Biochemist: A tryptophan on one of the target's helices marks this site. What surrounds it, and what faces it?

Structural biologist: Mostly helical surface, mixing hydrophobic side chains with lysines. The target is a SpoIIAA-like protein from Flavobacteriaceae, and the binder is a nanobody. All structures and changes in binding here are computed rather than measured.

Biochemist: The target sequence is: MRIEDSIYKDKYVKKITIEIGELYFFERFIVSEINEGAHFTWTIAEKIINHAYDHYGKDIKVVYIANRINTYNINPQDWLNFYKERHHLEGLAIVAYTKLGLMNVVLEKIFTQTRLKKFNNLDDAIKWALSLEDSRNLKATNEF

The starting nanobody, numbered sequentially rather than by an antibody scheme, is: EVQLVESGGGLVQAGGSLRLSCVASGITSGLDFAAWYRQPPGNERDWVATILGSYTVYADSVKGRFTVSRDNAKNTLYLQMNSLEPEDTATYYCWDANSEIWGQGTLVTVSS

Predicted structure:
Amino acid sequence: MRIEDSIYKDKYVKKITIEIGELYFFERFIVSEINEGAHFTWTIAEKIINHAYDHYGKDIKVVYIANRINTYNINPQDWLNFYKERHHLEGLAIVAYTKLGLMNVVLEKIFTQTRLKKFNNLDDAIKWALSLEDSRNLKATNEF
Amino acid sequence: EVQLVESGGGLVQAGGSLRLSCVASGITSGLDFAAWYRQPPGNERDWVATILGSYTVYADSVKGRFTVSRDNAKNTLYLQMNSLEPEDTATYYCWDANSEIWGQGTLVTVSS
């Protein structure tokens, strides 16, 4: 289900169109919807990272939700770059409506030691993203 | 505790072939996610090829001429280089994703 066809269409705070798709910025997570057959390069990933820095600041790690309503691949020549930078994310959710195939192996190997979770619906992915935010947002209870 | 040692480099005439080896020690998973890079003299290190499980991918400049293979029993990654050209002159490095370790490199010189 696309964000714009979901109950979340009025819940994102910013929508950004990039060369290969759409980004939807929520309070502490991003949902991407990438075009069919796109090549997800490291150059594209850097643009997404820069948009995230502009929106959240550089000190916030976000959960990234890849809502794979279309089929696309991480560009093989950039797998090392994605691997080296894998720790920028608080978590990575993959919402898949069809079998991932090779991309399943690629994602597991690139994002080893990262909080990676797969879902078959957008709702469960968003619930998971919010659960990670809650565990990080422990309030200080100290007073002056 | 992981070491990668490249070998098989040397001087070769244009059109010739070489087979590079990268032997890993201290590694428990084999070279399941690994790559070859090369650094031409005075230049940056360039990606050559990657192996990920049973899948291999190549830079356009070497596609059809170079082949990556792996022998898991020997913890060894291979780069078969055919139809070598002077532009292939570089120090060749292997890299292992799981250990994040580079080898020390092996020099390949292709004369015209």

Is the T50->V variant predicted to bind less well than this start?

Structural biologist: Yes, weaker binding is predicted. T50, in the binder's CDR2, rests against target W79, and valine leaves no reliable pose. The two are similar in size, so the hydroxyl may matter, though the contacts don't show why.

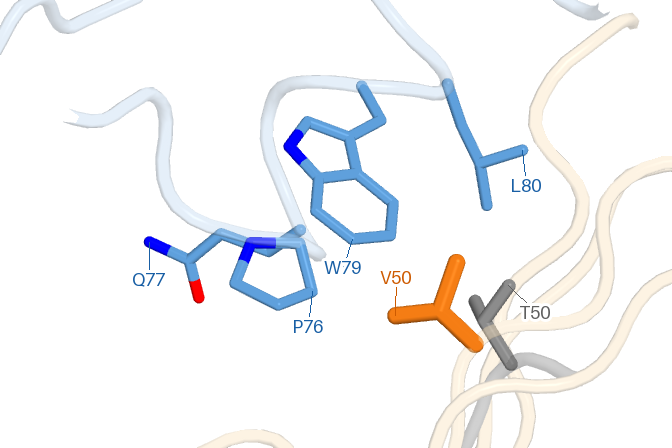
T50->V near target W79 and L80, with the old side chain gray, the new one orange and target residues blue. Only one of the repeated predictions is pictured each time, with dashes for its possible hydrogen bonds; some don't hold up in repeat predictions, and the text doesn't count them.

Biochemist: Evaluate L52->I against the running best, still the start.

Structural biologist: It probably outperforms it by far, and becomes the running best. This CDR2 residue keeps target W79, V106 and K109 and adds V105. Branching nearer the backbone seems to suit that hydrophobic patch.

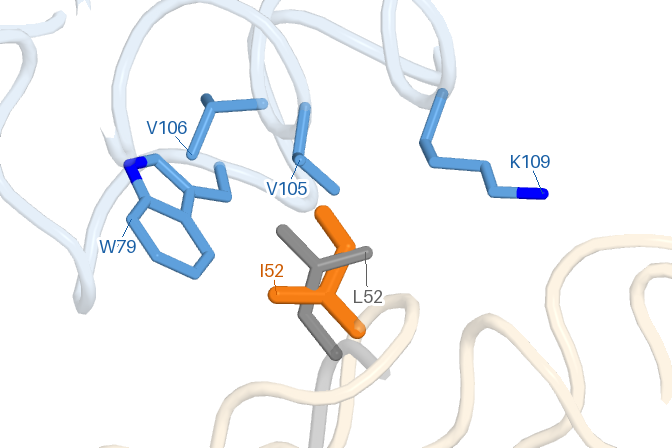
L52->I with target W79, V105, V106 and K109.

Biochemist: In which direction does I52->L/V57->N push predicted binding?

Structural biologist: Sharply downward, with no dependable pose. Restoring leucine undoes the previous gain, while CDR2's V57, which lay against target W79, turns polar. The start docked with L52, so asparagine probably adds its own cost.

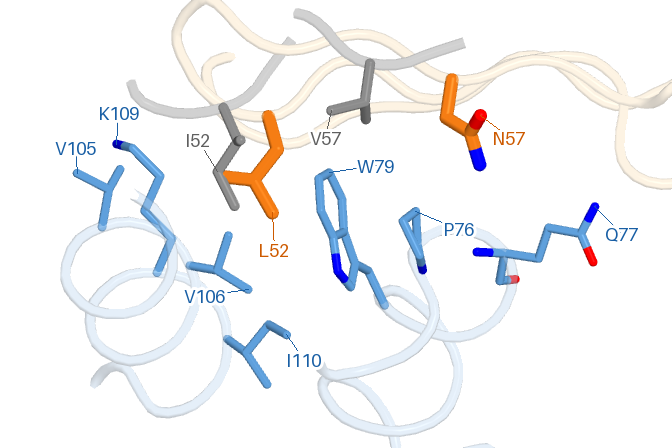
I52->L/V57->N with target P76, W79, V106 and K109.

Biochemist: True or false: with D32->L/T50->Y, the nanobody is no longer expected to bind as well as the running best.

Structural biologist: True, it is predicted to bind far less well, and its placement is uncertain. Leucine cannot keep the salt bridge from CDR1's D32 to target K109, and tyrosine may crowd target W79. Either could be responsible.

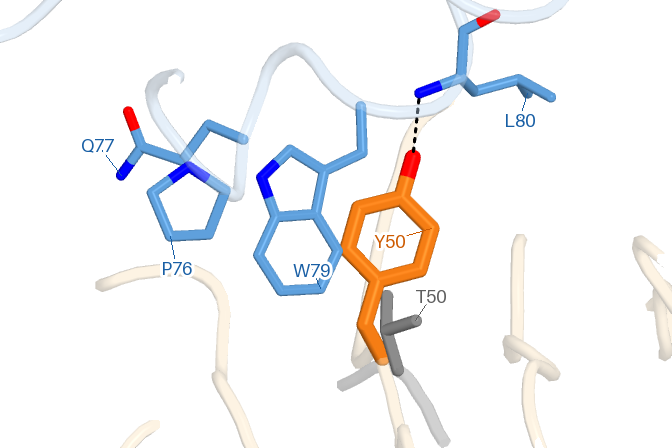
T50->Y with target P76, Q77, W79 and L80.

Biochemist: How would F33->H/T50->S/G53->F/Y55->H change the interaction?

Structural biologist: It would be expected to weaken it greatly, with no convincing pose. CDR1's F33 covered target Y83, K109 and I110, and CDR2's Y55 covered L102 and V105; histidines are more polar partners for both patches. Serine also trims the side chain facing W79, and phenylalanine adds bulk where glycine grazed V105. The effects can't be separated.

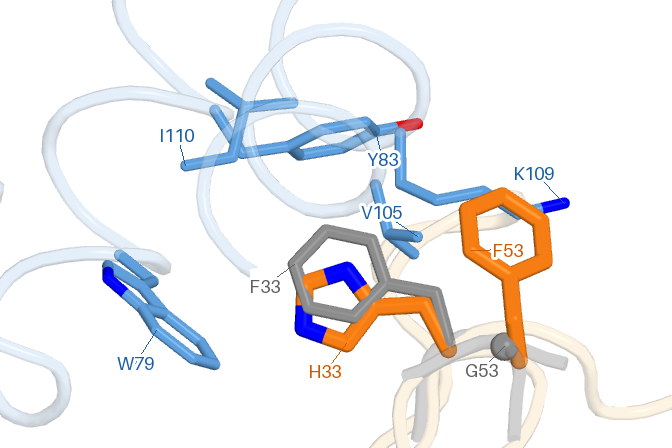
F33->H/G53->F laid onto the earlier pose, with target Y83, V105, K109 and I110.

Biochemist: Is the Y55->L variant expected to bind less well than the running best?

Structural biologist: Yes, much weaker binding is expected. Tyrosine lay against target L102 and V105, whereas leucine only brushes W79, L102 and V106. In this pose, the shorter side chain apparently lacks the reach.

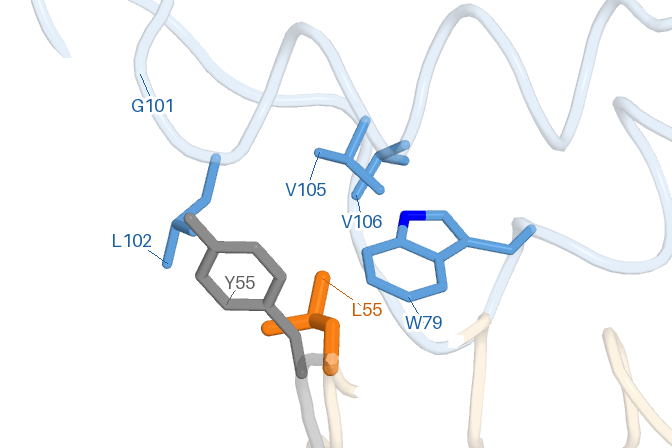
Y55->L with target W79, L102, V105 and V106.

Biochemist: Evaluate D32->E/F33->Y/S54->N/Y55->L.

Structural biologist: It probably outperforms the running best, and replaces it. The pose shifts. E32 gives up the salt bridge and N54 only grazes target K109, but Y33 meets L80, Y83 and K109 and hydrogen-bonds to the K109 backbone. L55 now sits against V105 and V106, so its worth seems to depend on context.

Binder T50 moves from W79 to L80, and CDR3's W95 and A97 gain K84 and L80 respectively. Binder Y37 loses L80, and I52 loses V106. The new hydrogen bond is a plausible anchor, but no single edit can take the credit.

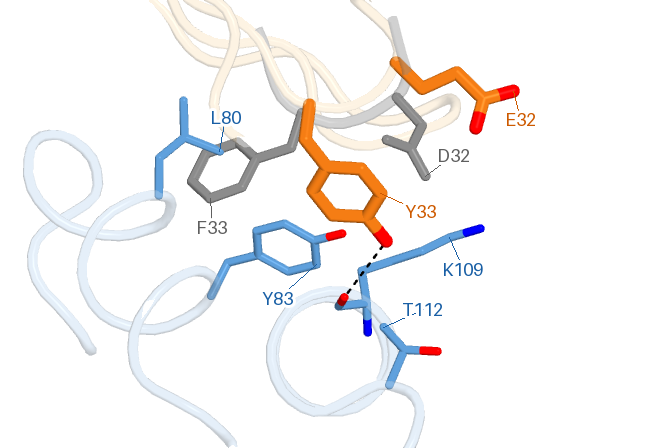
D32->E/F33->Y with target L80, Y83 and K109, the old binder laid onto the new pose.

Biochemist: In which direction does I52->M/N54->I push binding?

Structural biologist: Upward, as modelled, making this the running best. I52 touched target W79 and K109; the longer, flexible methionine also reaches L80 and I110. I54 makes no lasting contact, and binder L55 trades V105 for W79. Methionine looks the likelier contributor, though it isn't tried alone.

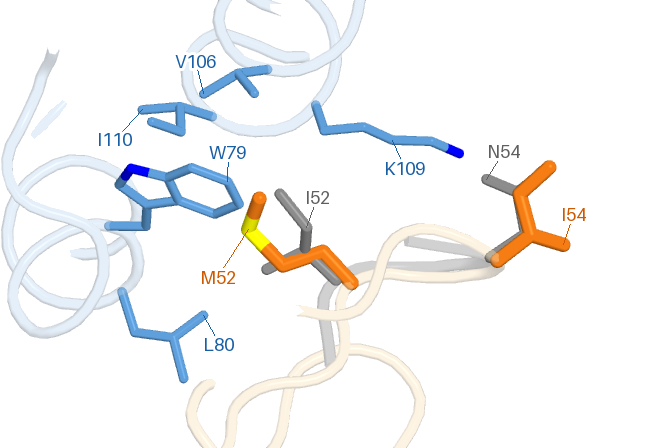
I52->M/N54->I with target W79, L80, K109 and I110.

Biochemist: True or false: with Y33->K/T50->A/M52->H/E100->D, the nanobody falls short of the running best.

Structural biologist: True, predicted binding is far weaker, and no pose is trustworthy. Y33's ring is gone, alanine offers target L80 less surface, and histidine brings polarity to M52's hydrophobic patch. CDR3's E100 now forms a salt bridge with target K84, which the shorter aspartate may struggle to reach.

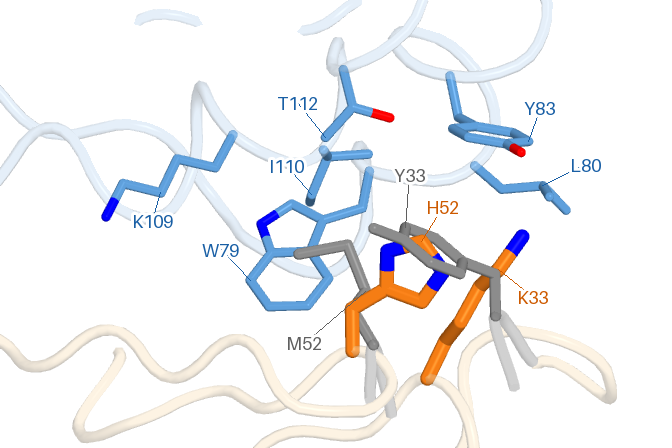
Y33->K/M52->H with target W79, L80, Y83, K109 and I110.

Biochemist: How would Y33->D/T50->L change the interaction?

Structural biologist: It would likely weaken it severely; the binder finds no clear placement. Aspartate puts a short, charged group where a ring covered target L80 and Y83, and leucine may be too bulky beside L80.

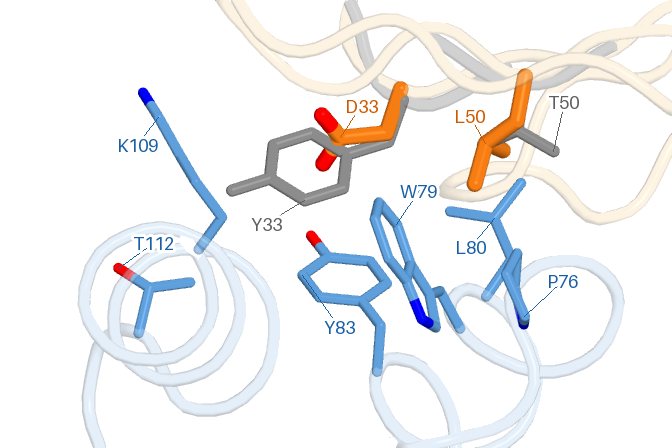
Y33->D/T50->L laid onto the earlier pose, with target L80, Y83 and K109.

Biochemist: Is the W95->E/A97->Y variant predicted to bind less well than the running best?

Structural biologist: Yes, far weaker binding is predicted, with no credible pose. Binder W95 lay across target L80 and K84. Glutamate might pair with the lysine but cannot replace that broad surface. Tyrosine may also overfill the space alanine occupied against L80 and Y83.

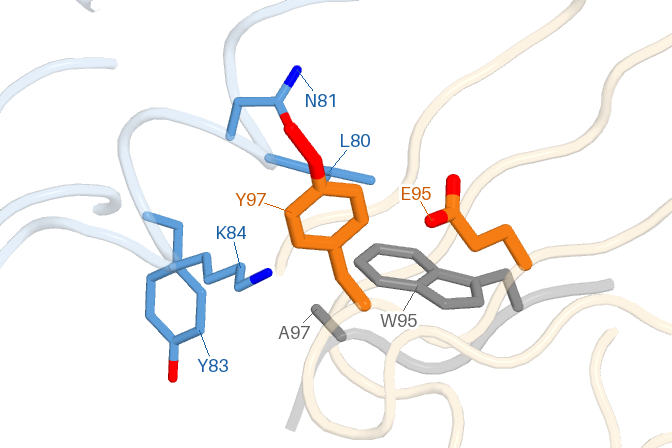
W95->E/A97->Y with target L80, Y83 and K84.

Biochemist: Evaluate Y33->K by itself.

Structural biologist: It probably underperforms the running best. Lysine keeps target Y83 but loses L80, K109 and the backbone hydrogen bond, even as binder L55 regains V105. Its charge may also sit poorly near K109. A pose survives, so the earlier design containing K33 presumably suffered from its other edits too.

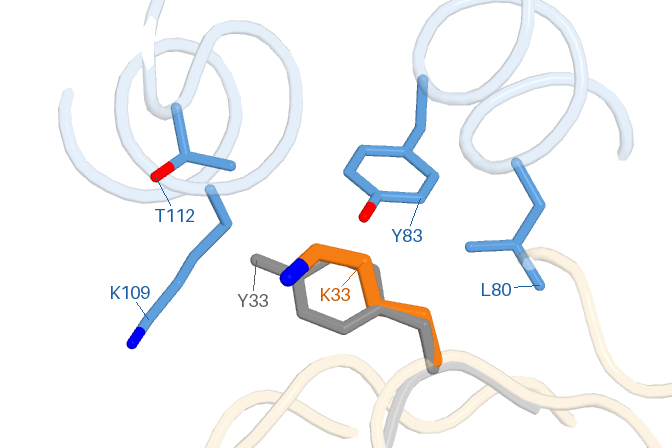
Y33->K with target L80, Y83, K109 and T112.

Biochemist: In which direction does Y33->L/A34->K/M52->Y/E100->Q push binding?

Structural biologist: Steeply downward in the prediction, leaving the pose unresolved. Leucine lacks Y33's hydroxyl, and glutamine lacks the charge that paired with target K84. Lysine replaces a CDR1 alanine that skimmed target L80, and a rigid ring replaces the pliable M52. Any of these could contribute.

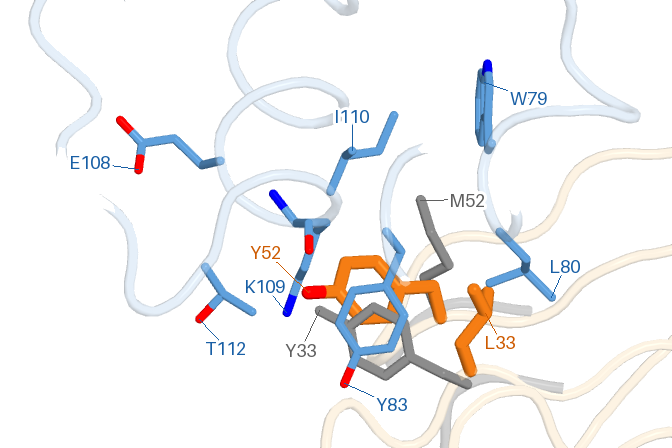
Y33->L/M52->Y laid onto the earlier pose, with target W79, L80, Y83 and K109.

Biochemist: True or false: with Y33->F/T50->V/A97->K/E100->H, the nanobody no longer matches the running best.

Structural biologist: True, it is expected to bind far less well, without a settled pose. Positions 33 and 50 lose their hydroxyls, lysine brings bulk and charge against target L80 and Y83, and the K84 salt bridge loses its acid. Earlier designs docked with F33, so that edit alone may not explain it.

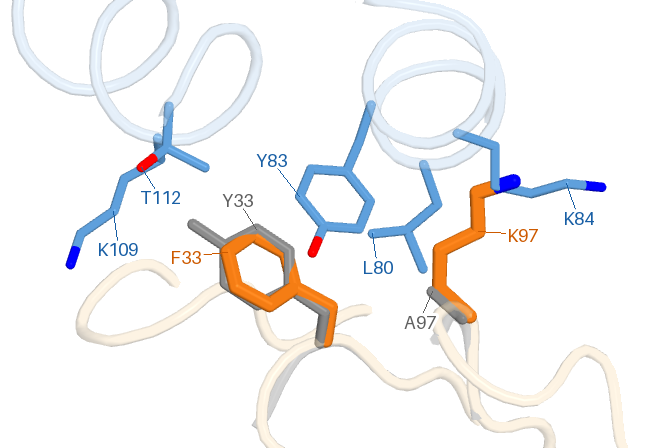
Y33->F/A97->K laid onto the earlier pose, with target L80, Y83, K84 and K109.

Biochemist: How would Y33->I/N98->K change the interaction?

Structural biologist: It would weaken it greatly, by the model's account. Isoleucine retains only target Y83. CDR3's N98 touched and hydrogen-bonded to Y83, while lysine holds no steady contact. Binder W47 also loses P76, and M52 and A97 lose L80, suggesting a wider loosening.

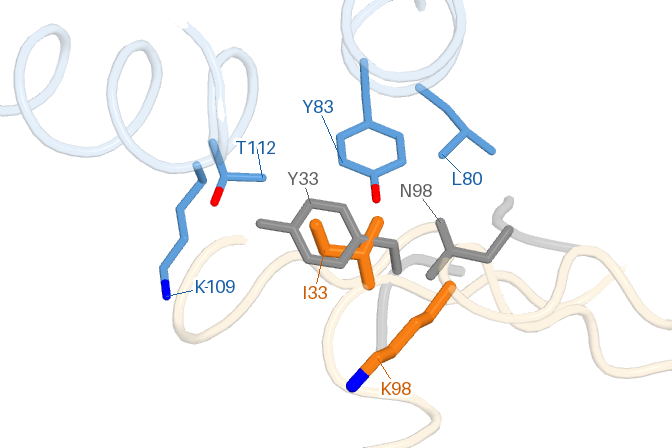
Y33->I/N98->K with target L80, Y83, K109 and T112.

Biochemist: Which design is best overall?

Structural biologist: The one carrying D32->E/F33->Y/L52->M/S54->I/Y55->L. It is predicted to bind far better than the start, through a confidently modelled interface.

Its sequence is: EVQLVESGGGLVQAGGSLRLSCVASGITSGLEYAAWYRQPPGNERDWVATIMGILTVYADSVKGRFTVSRDNAKNTLYLQMNSLEPEDTATYYCWDANSEIWGQGTLVTVSS

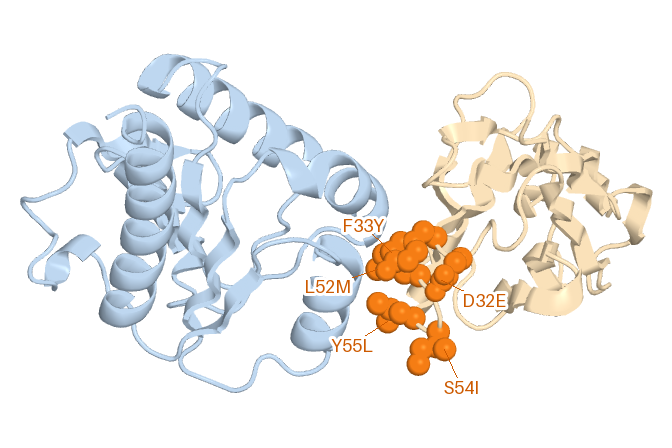
The final complex, with the target pale blue, the binder pale orange and side chains differing from the start as orange spheres.

Biochemist: What does this target want from a binder?

Structural biologist: The predictions favor hydrophobic cover over target W79, L80 and Y83, edged with polar contacts. On the binder, that means tyrosine at 33, bonding to the K109 backbone, and flexible methionine at 52, spanning W79, L80, K109 and I110. L55 and V57 flank W79, framework W47 covers P76 and Q77, and threonine at 50 meets L80. In CDR3, broad W95 and small A97 lie against L80, N98 hydrogen-bonds to Y83, and acidic E100 pairs with K84.

They disfavor charged or aliphatic residues at 33, replacing T50, and polar or bulky substitutes in the hydrophobic center, though much of that evidence comes from combined edits. Position 55 needs judging in context: leucine is costly alone, yet belongs to the best predicted design.